Target: 2-C-methyl-D-erythritol 2,4-cyclodiphosphate synthase (Terrabacteria group)

Target sequence: MIRIGQSTDIHQLVIGRKCMLGGIEIPHEKGLLGHSDADVLLHVVGEAILGALGLGDLGDHFADTNSAYKDLNSATIVQYAVNLMKKKGYHIGNIDTIILCQAPKISPYKREIKDNIALLLEVSAEDVNIKATTGENLGFIGRGEGIMAQAAVLLVKNSI

Starting minibinder: QPTRAEDEEAVLLDLEEVGEAFATFLRRVARLVRNYRREVAAAGGGVDADGETPPERRARFHRLLRNALDVFLNRVKHALKRMEAYARRHQ

In silico complex, binder last:
């Protein structure tokens, strides 16, 4: 049996924050706004897995008003989703992602992002894909006001 | 408002979280080392098909290792903070 999940999310770019994507720091004058590392790519990876399991969205699991979840590392969100996936008897078939970002350039970091996500998911790097595109200088992406990320995941039922 | 018994159970769960964090870290390091060894072998000790040099390959390996360590330490830090709060309530 196979299941699909997807997620899209947007985080604001602001001066004074580190730009963390896929667990990798990318040098830039702005970074992502949020309570912890605000890693929008890891958020959509974790949420896509939850979606494939039929378990709702991140807000259903990590309420913004719950102080117990303040300052959680985004990799912990991914680990939570992976643990639920394993408990339900599924493994990842593959995951595809897109980063919509005008600046900084993402291409030099795609290999390391892919490798780190594969490490977090405990899968082969061959099963993780990182795509990047600009906003074509249009809208909030093109103005450098935010980064959008998307993920789509295929889950496969474990053999008995 | 938690009772002593409820906090004692929460401590046991936090100890389990620390153990899980460490086990996960070890699996990730083991996979990272195996991946690195395979990459070195595939490149014959030189530049790989993507143009990555041996120094660049080592640097990427070390960054990935540091990232895995940081995830582990963050999980432990949060568990220890919860356990400290429980202990303070019941001194």
């Amino acid at each position: 049996m196979i299941r699909i999940g997807q997620s899209t999310d947007i985080h604001q770019l602001v001066i004074g924050r580190k730009c963390m994507l896929g667990g990798i720091e990318i040098p830039h004058e702005k970074g992502l706004l949020g309570h912890s590392d605000a890693d929008v790519l890891l958020h959509v990876v974790g949420e896509a897995i939850l979606g494939a399991l039929g378990l709702g969205d991140l807000g259903d699991h990590f309420a913004d008003t719950n102080s117990a979840y303040k300052d959680l590392n985004s990799a912990t969100i991914v680990q939570y989703a992976v643990n639920l996936m394993k408990k339900k008897g599924y493994h990842i078939g593959n995951i595809d992602t897109i980063i919509l970002c005008q600046a900084p350039k993402i291409s030099p970091y795609k290999r390391e992002i892919k490798d780190n996500i594969a490490l977090l998911l405990e899968v082969s790097a061959e099963d993780v894909n990182i795509k990047a595109t600009t906003g074509e200088n249009l809208g909030f992406i093109g103005r450098g006001e935010g980064i959008m990320a998307q993920a789509a995941v295929l889950l496969v039922k474990n053999s008995i | 408002q938690p009772t002593r018994a409820e906090d004692e159970e929460a401590v046991l769960l936090d100890l389990e979280e620390v153990g899980e964090a460490f086990a996960t870290f070890l699996r990730r390091v083991a996979r990272l080392v195996r991946n690195y060894r395979r990459e070195v072998a595939a490149a014959g000790g030189g530049v790989d098909a993507d143009g990555e040099t041996p120094p660049e390959r080592r640097a990427r390996f070390h960054r990935l290792l540091r990232n895995a360590l940081d995830v582990f330490l963050n999980r432990v830090k949060h568990a220890l903070k919860r356990m400290e709060a429980y202990a303070r309530r019941h001194q």

All structures and binding changes here are computed from predicted interfaces, and none has been measured.

## Mutant 1: position 14

D14->E, in the binder's first helix, leaves predicted affinity about the same. Neither side chain keeps a steady contact with the target, and the charge is unchanged, so the extra methylene has little to act on. The starting design stays in place.

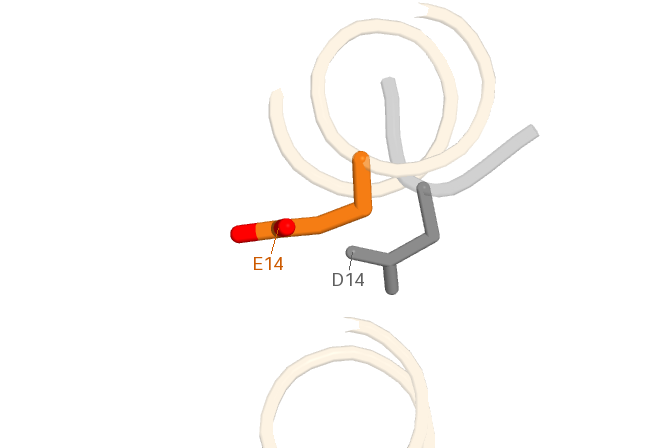
D14->E has no target residue close enough to draw; close-ups show the old side chain in gray, the new one in orange and target residues in blue. Here and below, any dashes link polar atoms that lie close in one sampled model; the text counts only contacts that most of the models share.

## Mutant 2: positions 63 and 64

R63->K/L64->R is much less likely to bind, by the model, and is dropped. In the binder's second helix, R63 forms a salt bridge with the target's E112, while L64 lies against the target's D115 and N116. The mutant has no reliable predicted binding mode. Lysine keeps the charge at 63, which makes the leucine-to-arginine change the stronger suspect, but the two are not tested separately.

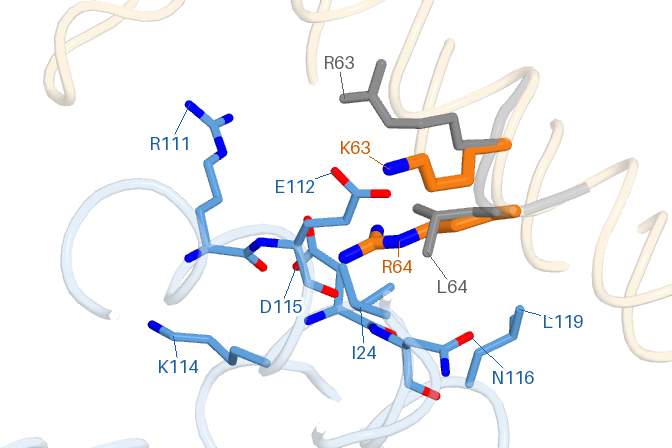
R63->K/L64->R overlaid on the earlier pose, with target residues including E112, D115, N116 and L119.

## Mutant 3: position 50

With D50->M, the ranking is essentially unchanged, so the substitution is not kept. This binder loop residue gives up a salt bridge with the target's R111, which the methionine only grazes. The binder's D48 and E52 also pair with that arginine, probably making one acid dispensable.

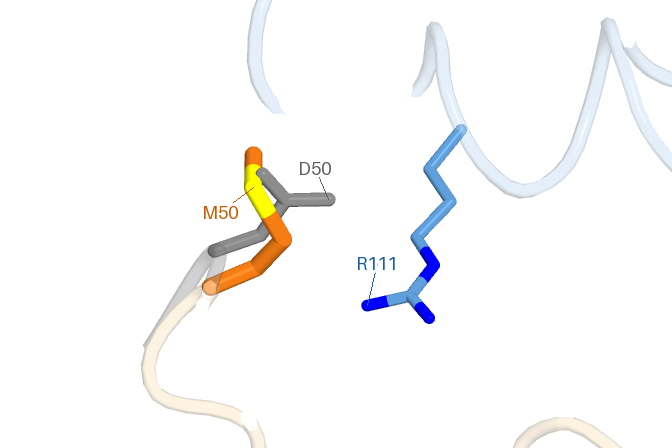
D50->M beside the target's R111.

## Mutant 4: position 8

E8->A makes no real difference to expected affinity. Neither residue at this early position in the first helix holds on to the target. A hydrogen bond appears far away, between the binder's N74 and the target's T76, but brings no evident benefit. The starting design remains the best so far.

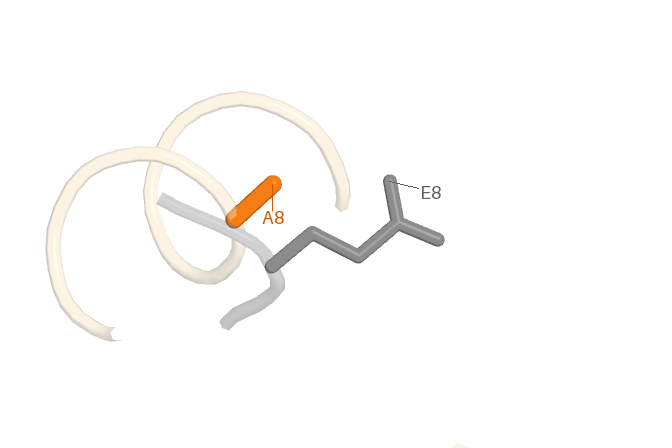
E8->A, with no target residue within drawing range.

## Mutant 5: positions 28, 63 and 67

R28->E/R63->I/N67->D ranks far lower and is discarded. The binder's R28, in the first helix, lies along the target's L119 and L120 and hydrogen-bonds to Q79 and the L120 backbone. On the second helix, R63 pairs with the target's E112, and N67 bonds to the backbone of the target's G23.

The model cannot place the mutant with confidence. Removing arginines and adding acids near the target's E112 and E122 is plausibly unfavorable, though no single substitution can be blamed.

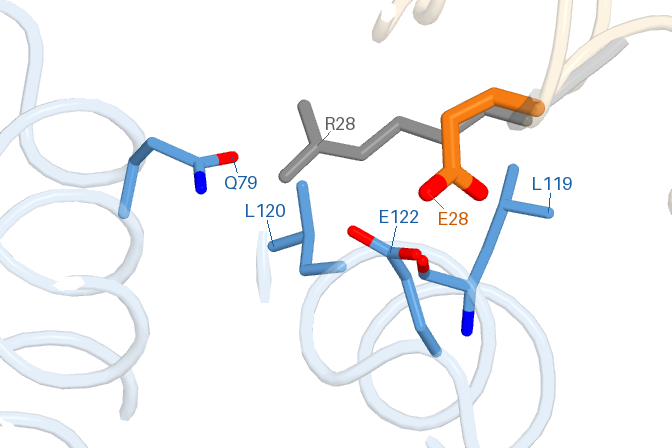
R28->E superimposed on the earlier pose, near the target's Q79, L119, L120 and E122.

## Mutant 6: position 60

R60->D is expected to reduce affinity sharply and is not kept. The binder's R60, in the second helix, rests against the target's R111 and E112 and forms a salt bridge with D115. With aspartate, no dependable pose emerges. Although arginine sits close to a like charge, the target's two acids seem to matter more, and a carboxylate would repel them.

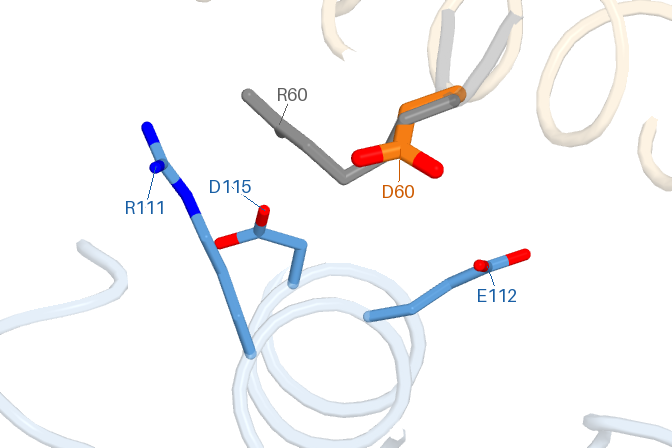
R60->D placed on the earlier pose, with the target's R111, E112 and D115.

## Mutant 7: position 70

The D70->N mutant ranks lower and is set aside. D70, in the binder's second helix, has no lasting contact with the target, yet its neutral counterpart leaves the pose uncertain. The contacts do not explain this loss.

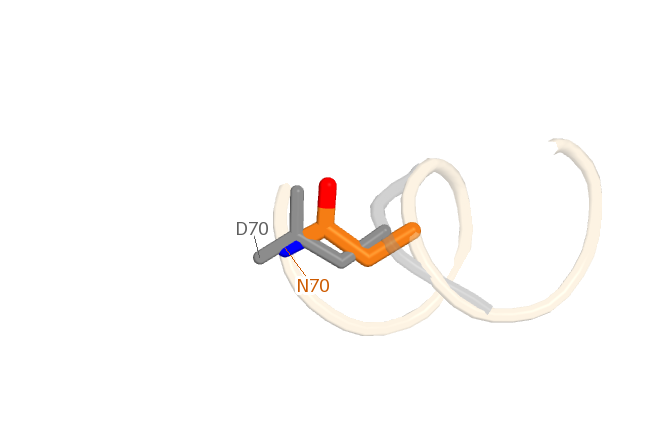
D70->N, with no target residue near enough to show.

## Mutant 8: position 64

By the model, L64->D is less likely to bind, so leucine stays. The substitution replaces a nonpolar side chain resting on the target's D115 and N116 with an acid, and the binding mode becomes uncertain. Repulsion from D115 may contribute. Since the mutant with arginine here also fares poorly, the simpler inference is that this spot prefers an uncharged, hydrophobic residue.

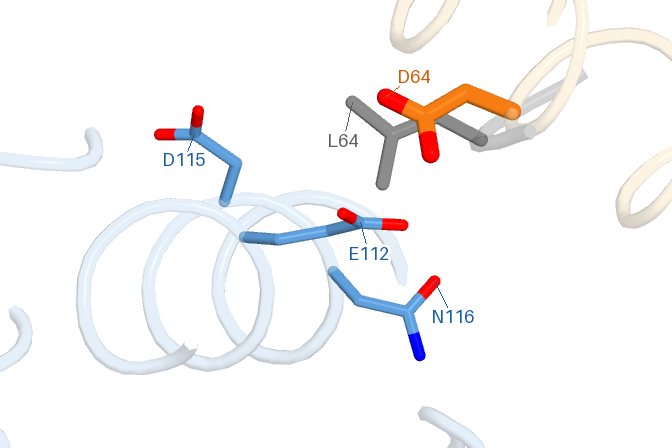
L64->D overlaid on the earlier pose, facing the target's E112, D115 and N116.

## Mutant 9: position 75

R75->F is expected to enhance affinity and becomes the best design so far. The arginine, in the binder's second helix, only brushes the target's T76 and Q79, and the phenylalanine makes no steady contact either. The gains are on the first helix, where R28 adds a hydrogen bond to the backbone of the target's L119 and L32 settles against its side chain. The benefit may therefore be indirect, through how the helices sit.

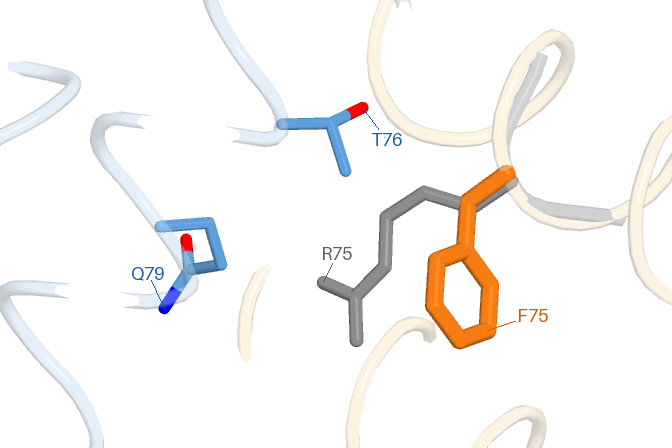
R75->F near the target's T76 and Q79.

## Mutant 10: positions 28, 71 and 78

R28->L/V71->F/H78->W ranks higher, and all three substitutions carry forward. Leucine at 28 loses the arginine's hydrogen bonds but lies against the target's L119 and E122. On the second helix, F71 reaches beyond the target's A75 to L119 and L120. Where histidine hardly meets the target's D71, W78 covers its Y69 and L72 and hydrogen-bonds to the A68 backbone.

The binder's F75 also comes to rest on the target's T76, while its D48 and D50 lose their salt bridges to R111. Added nonpolar contact may outweigh those losses, but the substitutions need not all be helping.

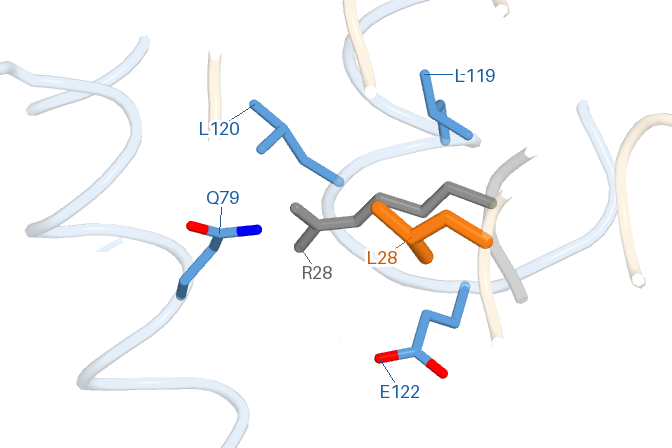
R28->L among the target's Q79, L119, L120 and E122.

## Mutant 11: positions 24, 28 and 40

T24->S/L28->R/V40->A, all in the first helix, is more likely to bind, by the model, and takes over as the best design so far. The restored R28 again hydrogen-bonds to the target's Q79 and the backbone of L119 and L120. Arginine suits this site because its long stem can cover the leucines while its tip donates hydrogen bonds.

S24 bonds to the target's E122, which threonine only skims, and position 40 has no steady contact before or after. The binder's E17 also engages the target's N83 and K87, and its D48 pairs with R111 again. Positions 24 and 28 are the likelier contributors, though neither is isolated.

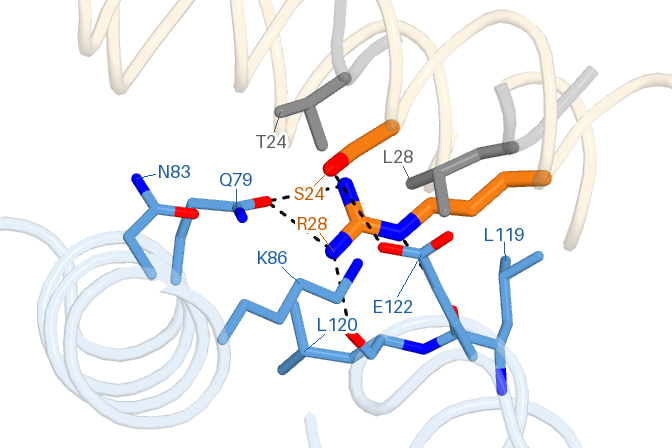
T24->S/L28->R with the target's Q79, N83, K86, L119, L120 and E122.

## Mutant 12: positions 24, 28 and 78

A large drop in affinity is predicted for S24->N/R28->Q/W78->Q, which is not kept. N24 bonds to the target's Q79 instead of E122. The shorter Q28 still touches the target's L119 but makes none of the arginine's hydrogen bonds.

W78 by now lies in a patch formed by the target's F62, Y69, L72, T76 and Y80. Glutamine leaves this largely hydrophobic surface and just grazes K70 and D71. The binder's E17 also lets go of the target's N83 and K87. Weakening both helices' contacts at once probably accounts for the size of the drop.

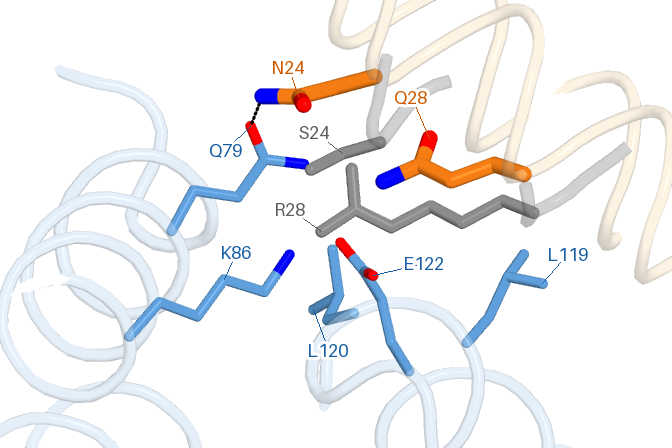
S24->N/R28->Q with the target's Q79, K86, L119, L120 and E122.

## Mutant 13: positions 24, 75 and 78

S24->Q/F75->H/W78->P also ranks far below the best design so far and is dropped. Q24 trades the hydrogen bond to the target's E122 for bonds to Q79 and N83, and the binder's E17 again loses its partners. H75 scarcely reaches the target's Q79, on which phenylalanine rests. P78 loses the hydrophobic patch entirely, and proline may also distort the helix. Any of these changes could contribute.

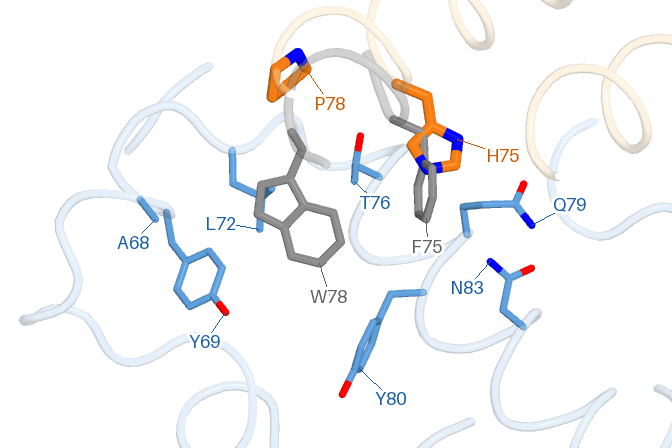
F75->H/W78->P near target residues including Y69, L72, T76, Q79 and Y80.

## Mutant 14: position 71

F71->V, a return to the starting residue, is expected to enhance affinity and gives the new best design so far. Valine keeps contact with the target's A75 and L120 and gives up L119, which the binder's R31 now covers. The binder's S24 gains a hydrogen bond to the target's Q79, and its N67 switches from N116 back to the G23 backbone.

The smaller side chain seems to let its neighbors seat better. This also suggests that phenylalanine was not the reason for the gain in mutant 10.

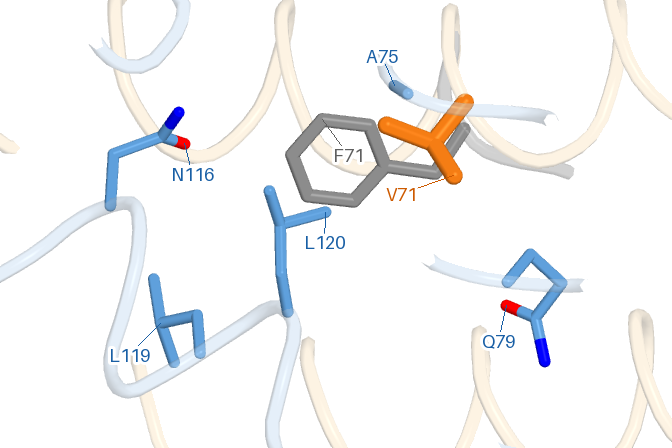
F71->V beside the target's A75, Q79, N116, L119 and L120.

## Mutant 15: positions 27, 52 and 75

The model finds R27->Q/E52->R/F75->M much less likely to bind, so none of it carries forward. Q27, in the first helix, loses the salt bridge to the target's E122. In the loop, R52 pairs with the target's D115 but puts a positive charge next to R111, glutamate's former partner. M75 touches the target's T76 and Q79 as phenylalanine does.

The binder's E17 and R31 lose contacts too, and new salt bridges from its E20 and R28 do not compensate. The two charge changes look the likelier causes, but that is unproven.

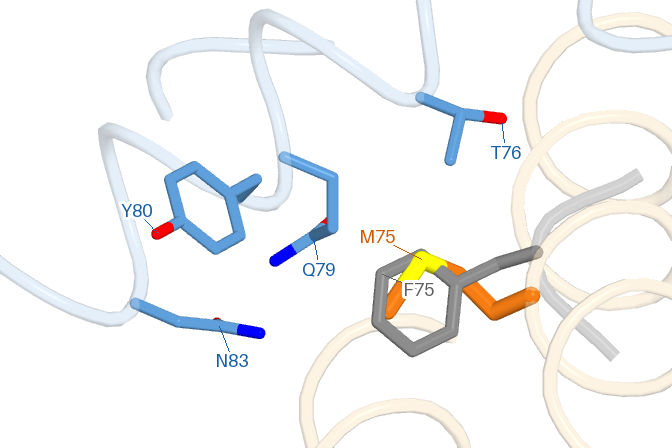
F75->M with the target's T76, Q79, Y80 and N83.

## Mutant 16: positions 15 and 50

L15->A/D50->E is expected to reduce affinity and is not adopted. E50 keeps the loop's salt bridge to the target's R111 and also lies against it, while position 15 has no steady target contact either way. The interface offers no clear explanation. Trimming a first-helix leucine might weaken the binder's own packing.

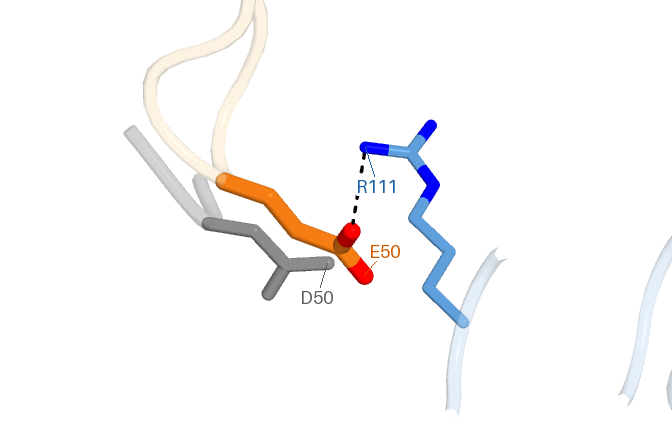
D50->E next to the target's R111.

## Mutant 17: position 60

R60->K ranks about level with the best design so far, which keeps its arginine. Lysine preserves the salt bridge to the target's D115 and the contact with E112. The binder's D48 and E52 lose their bridges to the target's R111 at no evident net cost. Set beside R60->D, this suggests that positive charge is what position 60 needs.

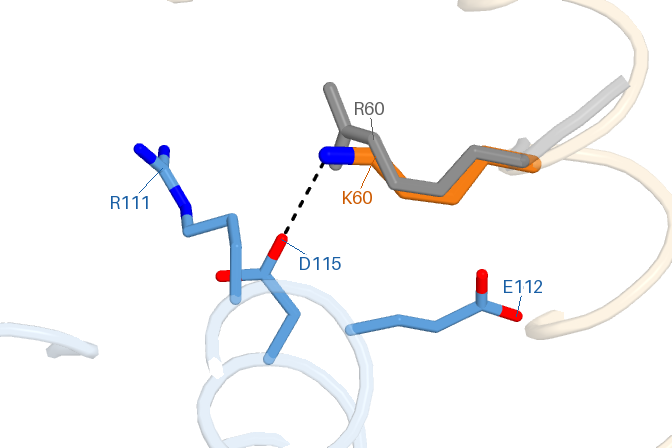
R60->K with the target's R111, E112 and D115.

## Mutant 18: positions 17 and 78

E17->D/W78->M ranks higher and is kept. D17 retains the salt bridge to the target's K87 and now bonds to N83 through the backbone. M78 stays on the target's Y69, L72 and T76 but no longer reaches F62 or Y80.

The binder's F75 now covers the target's Y80, and its R82 hydrogen-bonds to Y69. The binder's K81 exchanges a salt bridge with the target's D71 for a bond to the K70 backbone. A slimmer, flexible hydrophobe may let this end of the helix fit more closely, though D17 could share the credit.

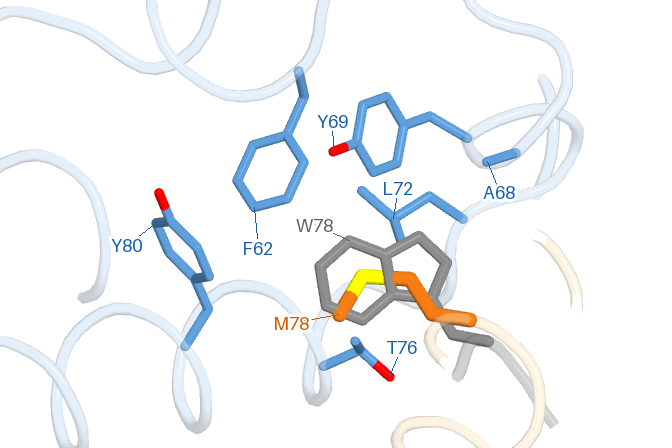
W78->M among the target's F62, A68, Y69, L72, T76 and Y80.

## What this target wants

Mutant 18 is the best design overall. It ranks far above the start, has a confidently predicted interface, and carries E17->D/T24->S/V40->A/R75->F/H78->M.

Final sequence: QPTRAEDEEAVLLDLEDVGEAFASFLRRVARLVRNYRREAAAAGGGVDADGETPPERRARFHRLLRNALDVFLNFVKMALKRMEAYARRHQ

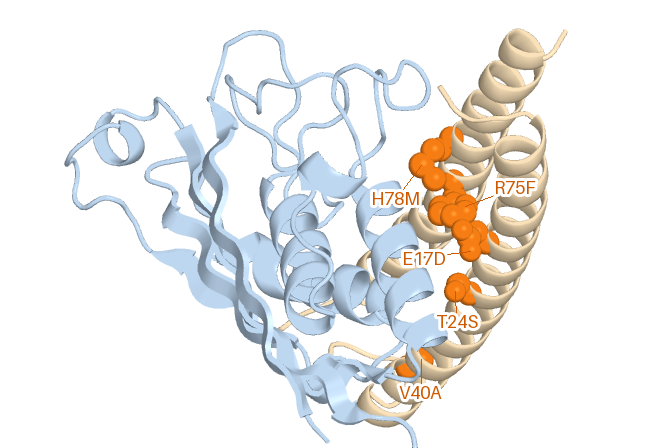
The final complex, with the target in pale blue, the binder in pale orange and side chains that differ from the start as orange spheres.

On the binder's first helix, the predictions favor arginine at 28, covering the target's L119 and L120 and bonding to their backbone and to Q79. Around it, they favor a small hydrogen-bonding residue at 24, arginine at 27 for the target's E122, and an acid at 17 for its K87. These preferences come from combined substitutions, so they are less certain individually.

On the second helix, the favored pattern is a positive charge at 60 for the target's D115, with R63 pairing with E112 and leucine at 64. Valine suits 71 better than phenylalanine does. Further along, phenylalanine at 75 and a hydrophobe at 78, methionine in the best design, cover the target's Y69, L72, T76 and Y80. The binder's acidic loop meets the target's R111, but its individual salt bridges appear expendable.

The predictions argue against an acid at 60, a charge at 64 and neutralizing D70. More tentatively, they disfavor glutamine or proline at 78, amides at 24 and arginine at 52.